# Mutating a minibinder against a Didymella AA1-like protein

The target is an AA1-like domain-containing protein from Didymella, possibly just one domain of it, and the binder is a 66-residue miniprotein.

Target sequence: MRFHLSTVILALLSLAACAPSADVTNTDVSRTVDIRAGEPAAAAQAPRAAPSSFLVQSFEVWMPFPLYKGSMKSRAIFEVSMFPSVADWSATCWTTTSETLCDPNVWYNCTVSAENERVMFRFGQDLTSVDIKRRWTYGETTMTVTASEPAVWNEGMNPQRQNVTVSQWGKCYKRPNGWKLDWKTMVG

Starting binder: PSLAPLKEFFGDPEALAAFLREFEYNPETGMWRRKDYELPPGEGENLDDDAAWDADFRARRRRRRR

The two are predicted to dock like this:
Amino acid sequence: MRFHLSTVILALLSLAACAPSADVTNTDVSRTVDIRAGEPAAAAQAPRAAPSSFLVQSFEVWMPFPLYKGSMKSRAIFEVSMFPSVADWSATCWTTTSETLCDPNVWYNCTVSAENERVMFRFGQDLTSVDIKRRWTYGETTMTVTASEPAVWNEGMNPQRQNVTVSQWGKCYKRPNGWKLDWKTMVG
Amino acid sequence: PSLAPLKEFFGDPEALAAFLREFEYNPETGMWRRKDYELPPGEGENLDDDAAWDADFRARRRRRRR
């Protein structure tokens, strides 16, 4: 992985949810989201693949240990796109909170550029699932889809599959590679 | 239920057919749900009840002078 000073600085600021020492620099960048895995062939082979999922990229969640919740906030940040890709659409989802981050009764807003569109996310208790909801207008129709997938983190403590970094202050949950969240409901 | 919005969205009859094989429609809620997905408790209500969601979203946009 190579750092370009100007771009990397902005990206690190916008994508950093975990303590800086928790960054993974051994780049699993080759585990890119499969949006373009078959780029030359996918465009030619699949005449039309309607989107069926969201693709989450650069996922990071920081949760301080309970002892430090009074002095540290939980944080989440990730990017969302459609899979298969549609019209370069994406959303930036992030939040910080001194409350319980992983509360299934709480939805957090994402940032989108379109005025008539809304994207939100929430987490199951203890980050055991991730839900994303998008409401947007397509033609004269308002579409609302919700994606939901379980998340498994305990296997990350296995040296072969570690995806949770533990520090003296808390835990950093990362999925640097693309993560598909299948659509489960649709209203349109 | 009207399939016209879905037909427009998918654009491809095969994609629409695939969707119809995997999802089922609930006329009481107006929702399509993947057949093997269990709705969480308290979910499955009409998504048109997103008034708080809309209000929060518009509050975040107020800093844009409109």
């Amino acid at each position: 992985m190579r750092f370009h000073l100007s771009t990397v600085i902005l990206a690190l600021l916008s994508l950093a949810a975990c303590a800086p020492s928790a960054d993974v620099t051994n780049t699993d960048v080759s585990r890119t989201v499969d949006i373009r895995a078959g780029e030359p062939a996918a465009a030619a082979q699949a005449p039309r693949a309607a989107p069926s999922s969201f693709l989450v990229q650069s996922f990071e969640v920081w949760m301080p240990f309970p002892l430090y919740k009074g002095s540290m906030k939980s944080r989440a940040i990730f990017e969302v796109s459609m899979f298969p890709s549609v019209a370069d659409w994406s959303a930036t989802c992030w939040t910080t909170t001194s409350e319980t981050l992983c509360d299934p009764n709480v939805w957090y807003n994402c940032t989108v550029s379109a005025e008539n569109e809304r994207v939100m996310f929430r987490f199951g208790q203890d980050l055991t699932s991730v839900d994303i909801k998008r409401r947007w207008t397509y033609g004269e129709t308002t579409m609302t889809v919700t994606a939901s997938e379980p998340a498994v983190w305990n296997e990350g403590m296995n040296p072969q599959r570690q995806n949770v970094t533990v520090s003296q202050w808390g835990k950093c949950y990362k999925r640097p590679n693309g993560w598909k969240l299948d659509w489960k409901t649709m209203v349109g | 239920p009207s399939l016209a919005p879905l037909k427009e969205f998918f654009g491809d009859p095969e994609a629409l057919a695939a969707f119809l094989r995997e999802f089922e429609y609930n006329p009481e809620t107006g929702m399509w749900r993947r057949k093997d997905y269990e709705l969480p408790p308290g979910e499955g209500e009409n998504l048109d009840d997103d008034a708080a969601w809309d209000a929060d979203f518009r509050a975040r946009r107020r800093r844009r002078r409109r």

The site is mostly strands, with some loops. Binder helix 1 lies against a hydrophobic patch around the target's W136, Y138 and M143, strand 2 pairs with the target's K184 to M186, and helix 4 faces the target's basic R118, K133 and R135.

All structures and binding outcomes here come from prediction, not measurement. Each variant is built on the best design so far, the incumbent, and compared with it.

## W53→F/F57→E

Q: What does W53→F/F57→E do in helix 4?

A: It is predicted to be neutral, so the starting design stays. F53 keeps the tryptophan's packing against the target's R118, M120, K133 and R135, but not its backbone hydrogen bond. E57 trades aromatic packing for a salt bridge with the target's R118, and the gains and losses may cancel.

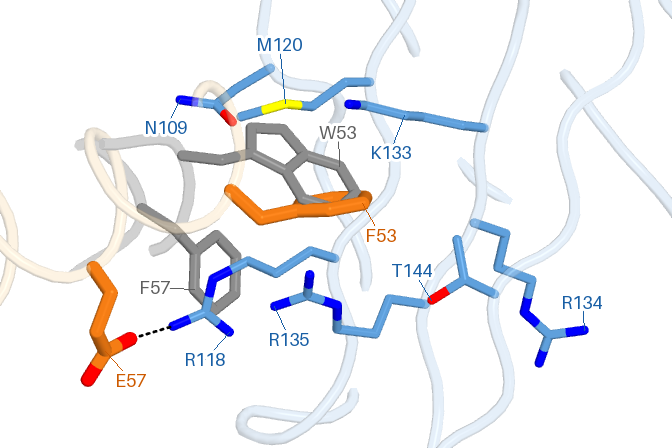
W53→F/F57→E beside the target's R118, M120 and R135, with old side chains gray, new ones orange and target residues blue. Each close-up shows one of several predicted models, with close polar atoms joined by dashes; the description keeps to bonds found in a majority of the models.

## R33→I/R60→A

Q: How does R33→I/R60→A, in strand 2 and helix 4, fare?

A: Predicted affinity increases, and this variant becomes the incumbent. I33 only grazes the target, as the arginine did. R60 hardly reached the target's N109, whereas A60 rests against it and Y108, and the binder repositions. Removing a long side chain may let helix 4 settle closer, though neither mutation is tested alone.

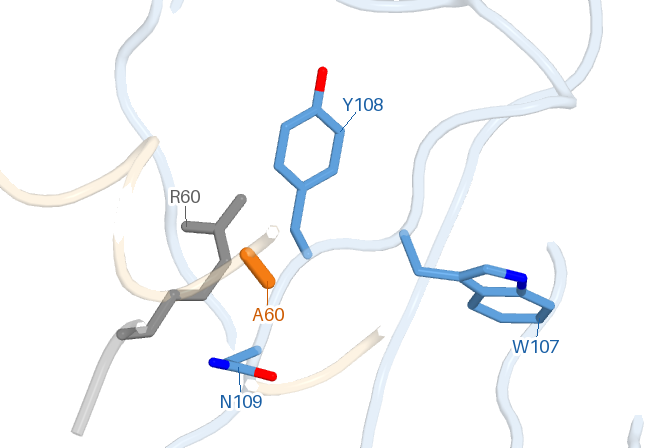
R60→A near the target's Y108 and N109, with the old binder laid onto the new pose.

## W53→F/F57→E on the new incumbent

Q: What does W53→F/F57→E do in this background?

A: Predicted binding is weaker, and the pair is dropped. W53 now spans the target's R118, M120, K133 to R135 and T144, of which F53 keeps only R118 and R135. E57 again pairs with the target's R118 but gives up the phenylalanine's new contacts with N109. The repositioned helix apparently has more to lose.

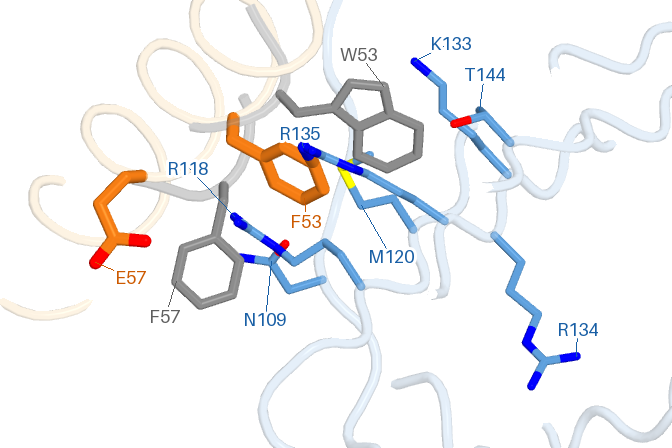
W53→F/F57→E among the target's N109, R118, M120 and R135.

## F19→S/Y37→R

Q: What follows from F19→S/Y37→R, in helix 2 and a loop?

A: The variant is far less likely to bind, by the model, which cannot place it reliably. In the incumbent, F19 lies against the target's M186 and Y37 against its K184. Serine offers little hydrophobic surface and arginine could repel the lysine, so either might be responsible.

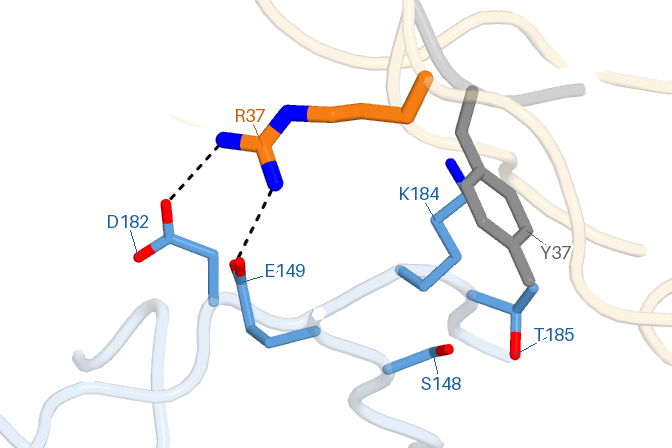
Y37→R near the target's S148, K184 and T185.

## F19→P/R34→N/L47→K/D50→E

Q: How about F19→P/R34→N/L47→K/D50→E, spread from helix 2 to helix 4?

A: Predicted affinity decreases sharply. P19 leaves the target's M186 and may distort its own helix, while K47 loses leucine's hold on the target's T144, T146 and V187. N34 preserves the strand pairing, and E50 switches its salt bridge from the target's R135 to K133. Lost hydrophobic packing seems the likeliest cause.

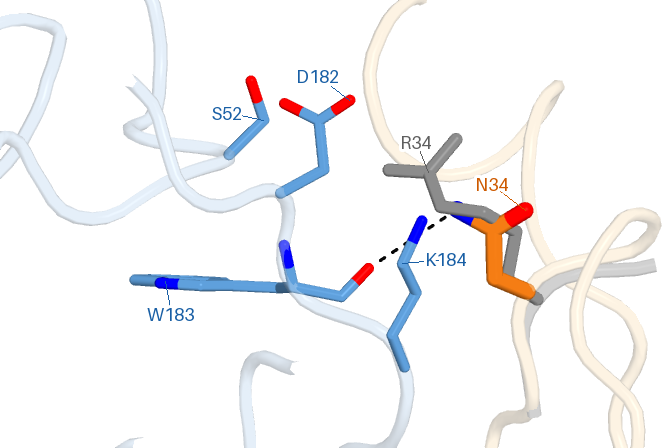
R34→N beside the target's W183 and K184.

## F9→W/F19→Y/W32→R/A60→D

Q: What comes of F9→W/F19→Y/W32→R/A60→D, in helices 1, 2 and 4 and strand 2?

A: The set is predicted to be beneficial and is carried forward. The larger ring of W9 reaches the target's A50, M82 and V86, though it leaves M143 and W183. Y19 keeps the target's M186 and adds S52. R32 retains its pairing with the target's M186, a backbone bond that needs no tryptophan. D60 adds hydrogen bonds to the target's N109. The credit cannot be divided among them.

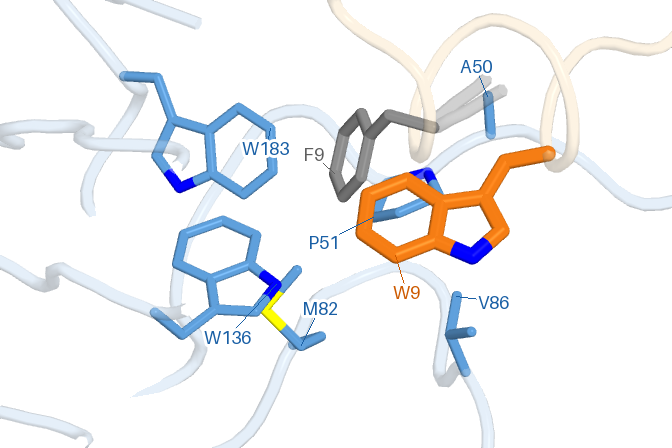
F9→W near the target's P51, M82, V86 and W136, with the old binder laid onto the new pose.

## A4→I/L39→V

Q: Does A4→I/L39→V, in helix 1 and a loop, make a difference?

A: Predicted binding is essentially unchanged, and the incumbent stays. I4 only brushes the target's Y138, which alanine rested against, and V39 is as marginal to the target's T185 as leucine was. Both positions seem peripheral.

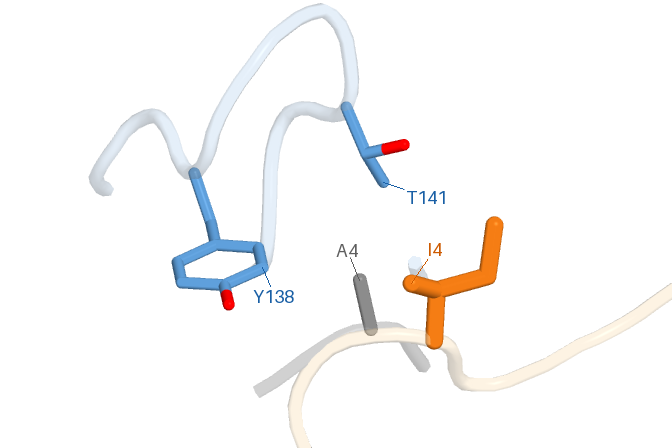
A4→I near the target's Y138 and T141.

## P5→V/R61→I

Q: What is the effect of P5→V/R61→I, in helices 1 and 4?

A: Predicted binding is much weaker. Proline sat snugly against the target's Y138 and M143, which valine merely skims. The binder moves, and its L3 and L6 also leave the target's M143. Position 61 has little contact either way, which suggests that the compact proline ring helps seat helix 1.

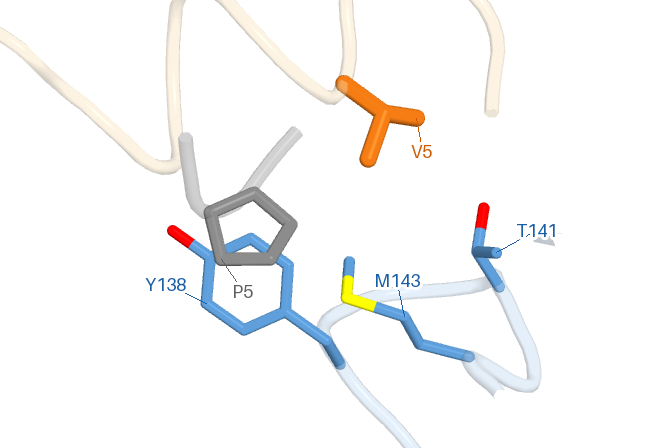
P5→V near the target's Y138 and M143, with the old binder laid onto the new pose.

## F10→M/Y37→F/D56→G/R63→Y

Q: How does F10→M/Y37→F/D56→G/R63→Y, in helix 1, a loop and helix 4, turn out?

A: It is predicted to be strongly deleterious. M10 and F37 keep their predecessors' contacts, so suspicion falls on helix 4. G56 forfeits a salt bridge with the target's K133 and packing against W107 and M120, and glycine tends to loosen helices. Y63 loses arginine's hydrogen bond to the target's W107 backbone.

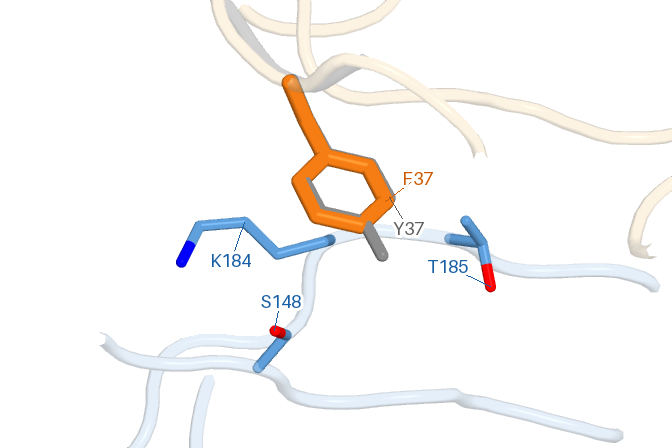
Y37→F beside the target's S148, K184 and T185.

## I33→W/F57→D

Q: What happens with I33→W/F57→D, in strand 2 and helix 4?

A: Predicted affinity decreases steeply. W33 touches the target's T185 as isoleucine did. F57 lay across the target's N109, R118 and M120, with a backbone hydrogen bond to N109, while D57 just grazes R118. A short carboxylate probably cannot replace the ring, even beside an arginine.

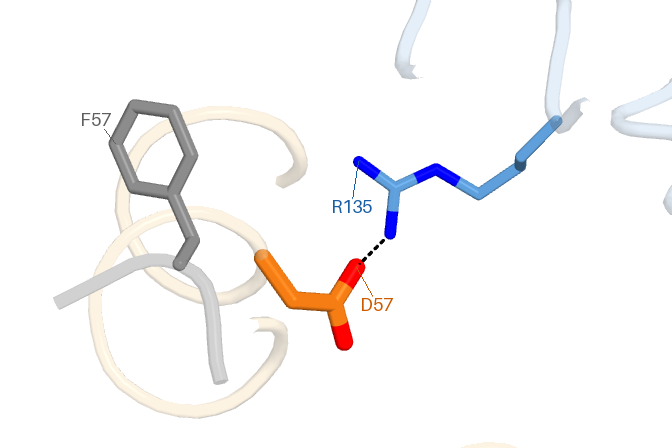
F57→D with the target's R135, the old binder laid onto the new pose.

## S2→A/A15→L

Q: What about S2→A/A15→L, at the N-terminus and in helix 2?

A: This variant is more likely to bind, by the model, and takes over as incumbent. The contacts do not explain why. A2 gives up serine's contact with the target's T141 and its backbone bond to G188, and position 15 has no lasting target contact before or after. An effect on the binder's own fold is one possibility.

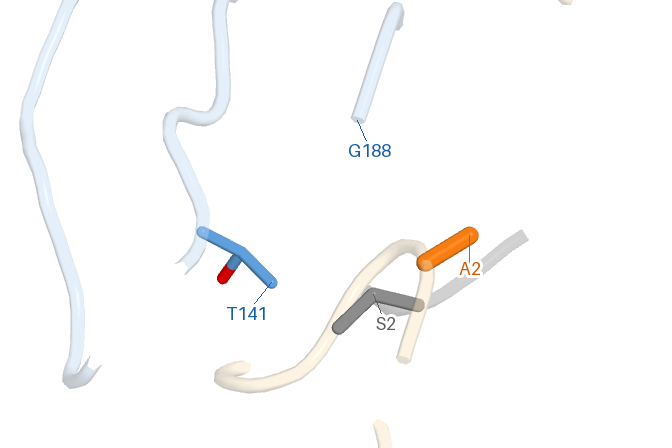
S2→A near the target's T141 and G188.

## L39→A/F57→Y/R61→K/R65→K

Q: How does L39→A/F57→Y/R61→K/R65→K, in a loop and helix 4, compare?

A: Predicted binding is far weaker. Y57 keeps the target's N109 and R118 but loses M120, perhaps because its hydroxyl fits poorly. The other three positions had little or no target contact. Helix 1 also sheds contacts, including binder L6 with the target's M186, so the cause remains unclear.

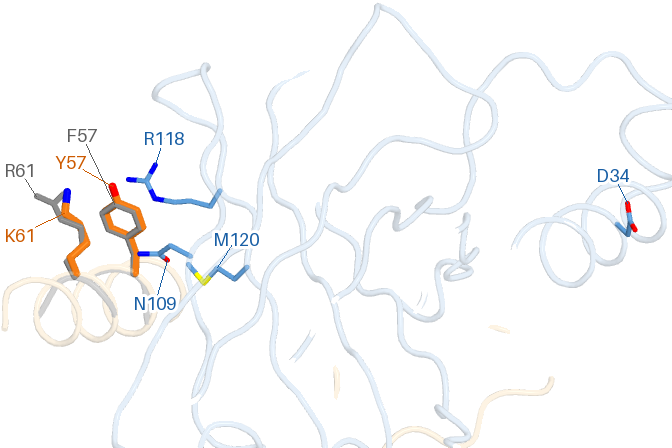
F57→Y/R61→K near the target's N109, R118 and M120.

## E8→I/F23→L/D56→N/R64→Y

Q: What results from E8→I/F23→L/D56→N/R64→Y, in helix 1, strand 1 and helix 4?

A: The model finds binding much less likely and settles on no dependable placement. In the incumbent, E8 hydrogen-bonds to the target's Y138, F23 covers its K184 and M186, D56 pairs with its K133, and R64 bonds to its W94 and N109 backbones. Losing three charged groups and a ring together may be too much.

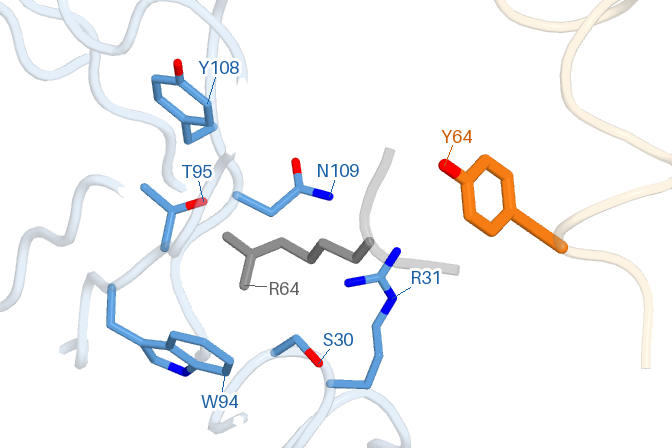
R64→Y near the target's W94, T95 and N109, with the variant laid onto the earlier design's pose.

## A18→D/W53→F

Q: What does A18→D/W53→F do in helices 2 and 4?

A: Predicted affinity decreases. Position 18 stays off the interface, and F53 touches the same target residues as tryptophan, although binder D48 loses the target's R135 and V187. The smaller ring may fill this spot less fully in the current pose, but D18 could also contribute.

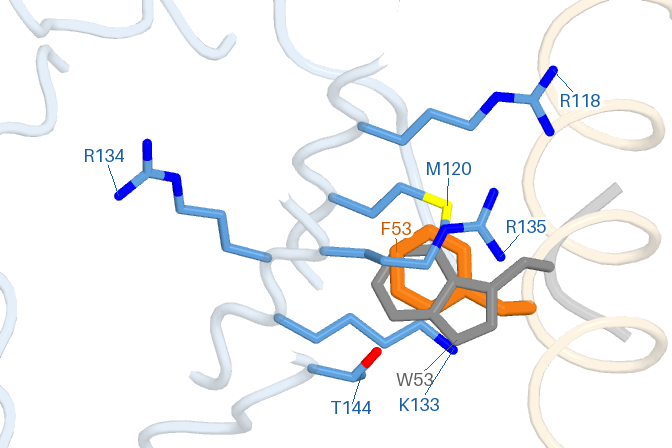
W53→F among the target's R118, M120, K133 and R135.

## L6→G/F57→V

Q: How does L6→G/F57→V, in helices 1 and 4, fare?

A: It is predicted to be severely deleterious, with no trustworthy complex emerging. L6 rested against the target's M143 and M186, and F57 against its N109, R118 and M120. Shrinking both presumably weakens the two ends of the interface at once.

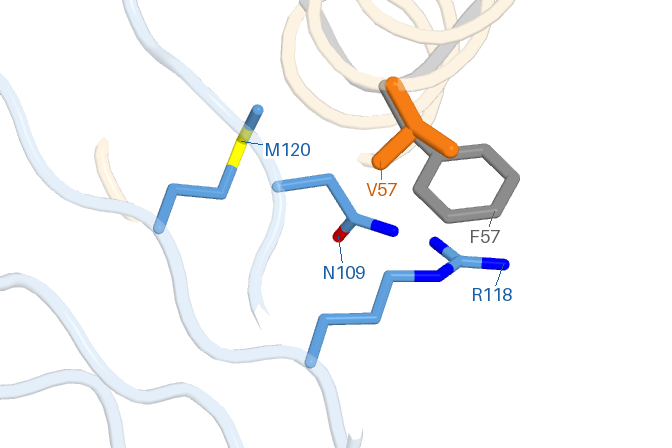
F57→V near the target's N109, R118 and M120.

## A18→D/F57→E

Q: What comes of A18→D/F57→E, in helices 2 and 4?

A: Predicted binding is much weaker. D18 again has no stable contact. E57 only skims the target residues that phenylalanine covered and, unlike in earlier backgrounds, forms no salt bridge with the target's R118. The ring seems to matter more here than in the starting design, though D18 may share the blame.

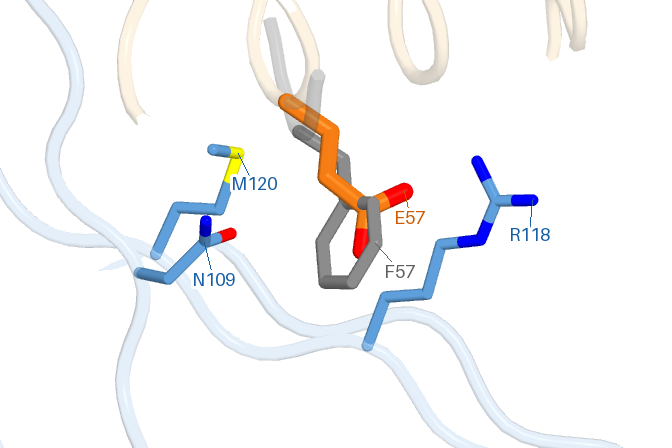
F57→E beside the target's N109, R118 and M120.

## L6→A/E43→R

Q: What is the effect of L6→A/E43→R, in helices 1 and 3?

A: Predicted affinity decreases greatly. A6 no longer reaches the target's M143 or M186, and the binder's L3 and P5 lose contacts too. R43 turns a salt bridge with the target's R122 into a meeting of like charges. Either change could account for the decline.

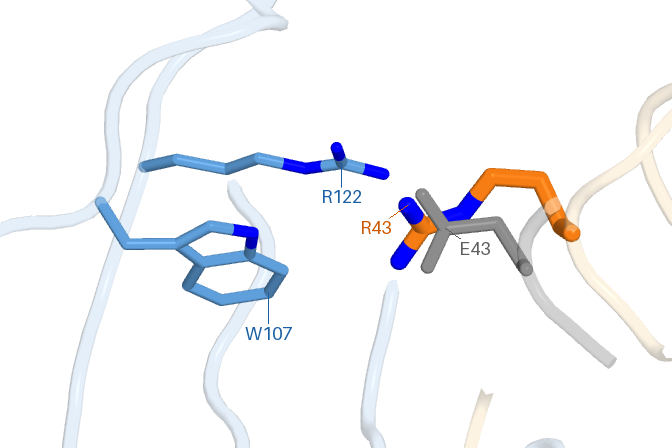
E43→R near the target's W107 and R122.

## The overall best design

The best design is the S2→A/A15→L variant, which differs from the start by S2→A/F9→W/A15→L/F19→Y/W32→R/R33→I/R60→D. Its predicted binding is far stronger, and its interface is modelled with confidence.

Final binder: PALAPLKEWFGDPELLAAYLREFEYNPETGMRIRKDYELPPGEGENLDDDAAWDADFRADRRRRRR

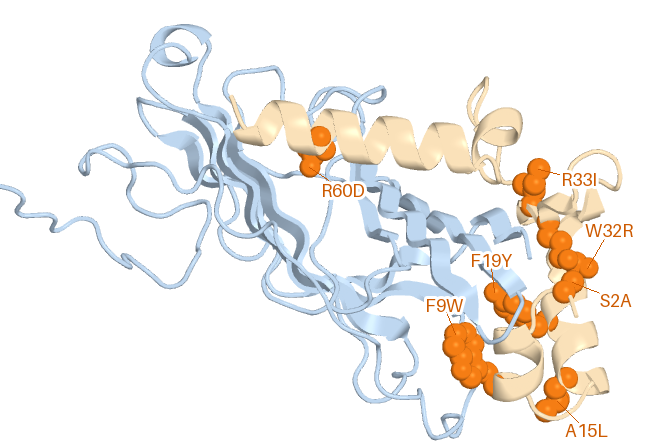
The whole final complex, with the target pale blue, the binder pale orange and side chains that differ from the start as orange spheres.

## What this target wants

Since mutations always come in groups, preferences at single positions are inferences. The predictions favor hydrophobic side chains around the target's W136, Y138, M143 and M186: the binder's P5 and L6, a large ring at 9, and aromatics at 19 and 23. Binder positions 32 and 34 pair with the target's strand through their backbones, flanked by Y37 and L47.

On helix 4, the predictions favor W53 and F57 lying across the target's R118 and M120, and a short side chain at 60, with aspartate able to hydrogen-bond to the target's N109. The binder's acidic E43, D48, D50 and D56 complement the target's R122, R135 and K133, while its R63 and R64 bond to target backbone.

The predictions argue against shrinking L6, removing the ring at 19, replacing W53 or F57 once helix 4 has settled, stripping the charge from 56, or placing a positive charge opposite the target's R122.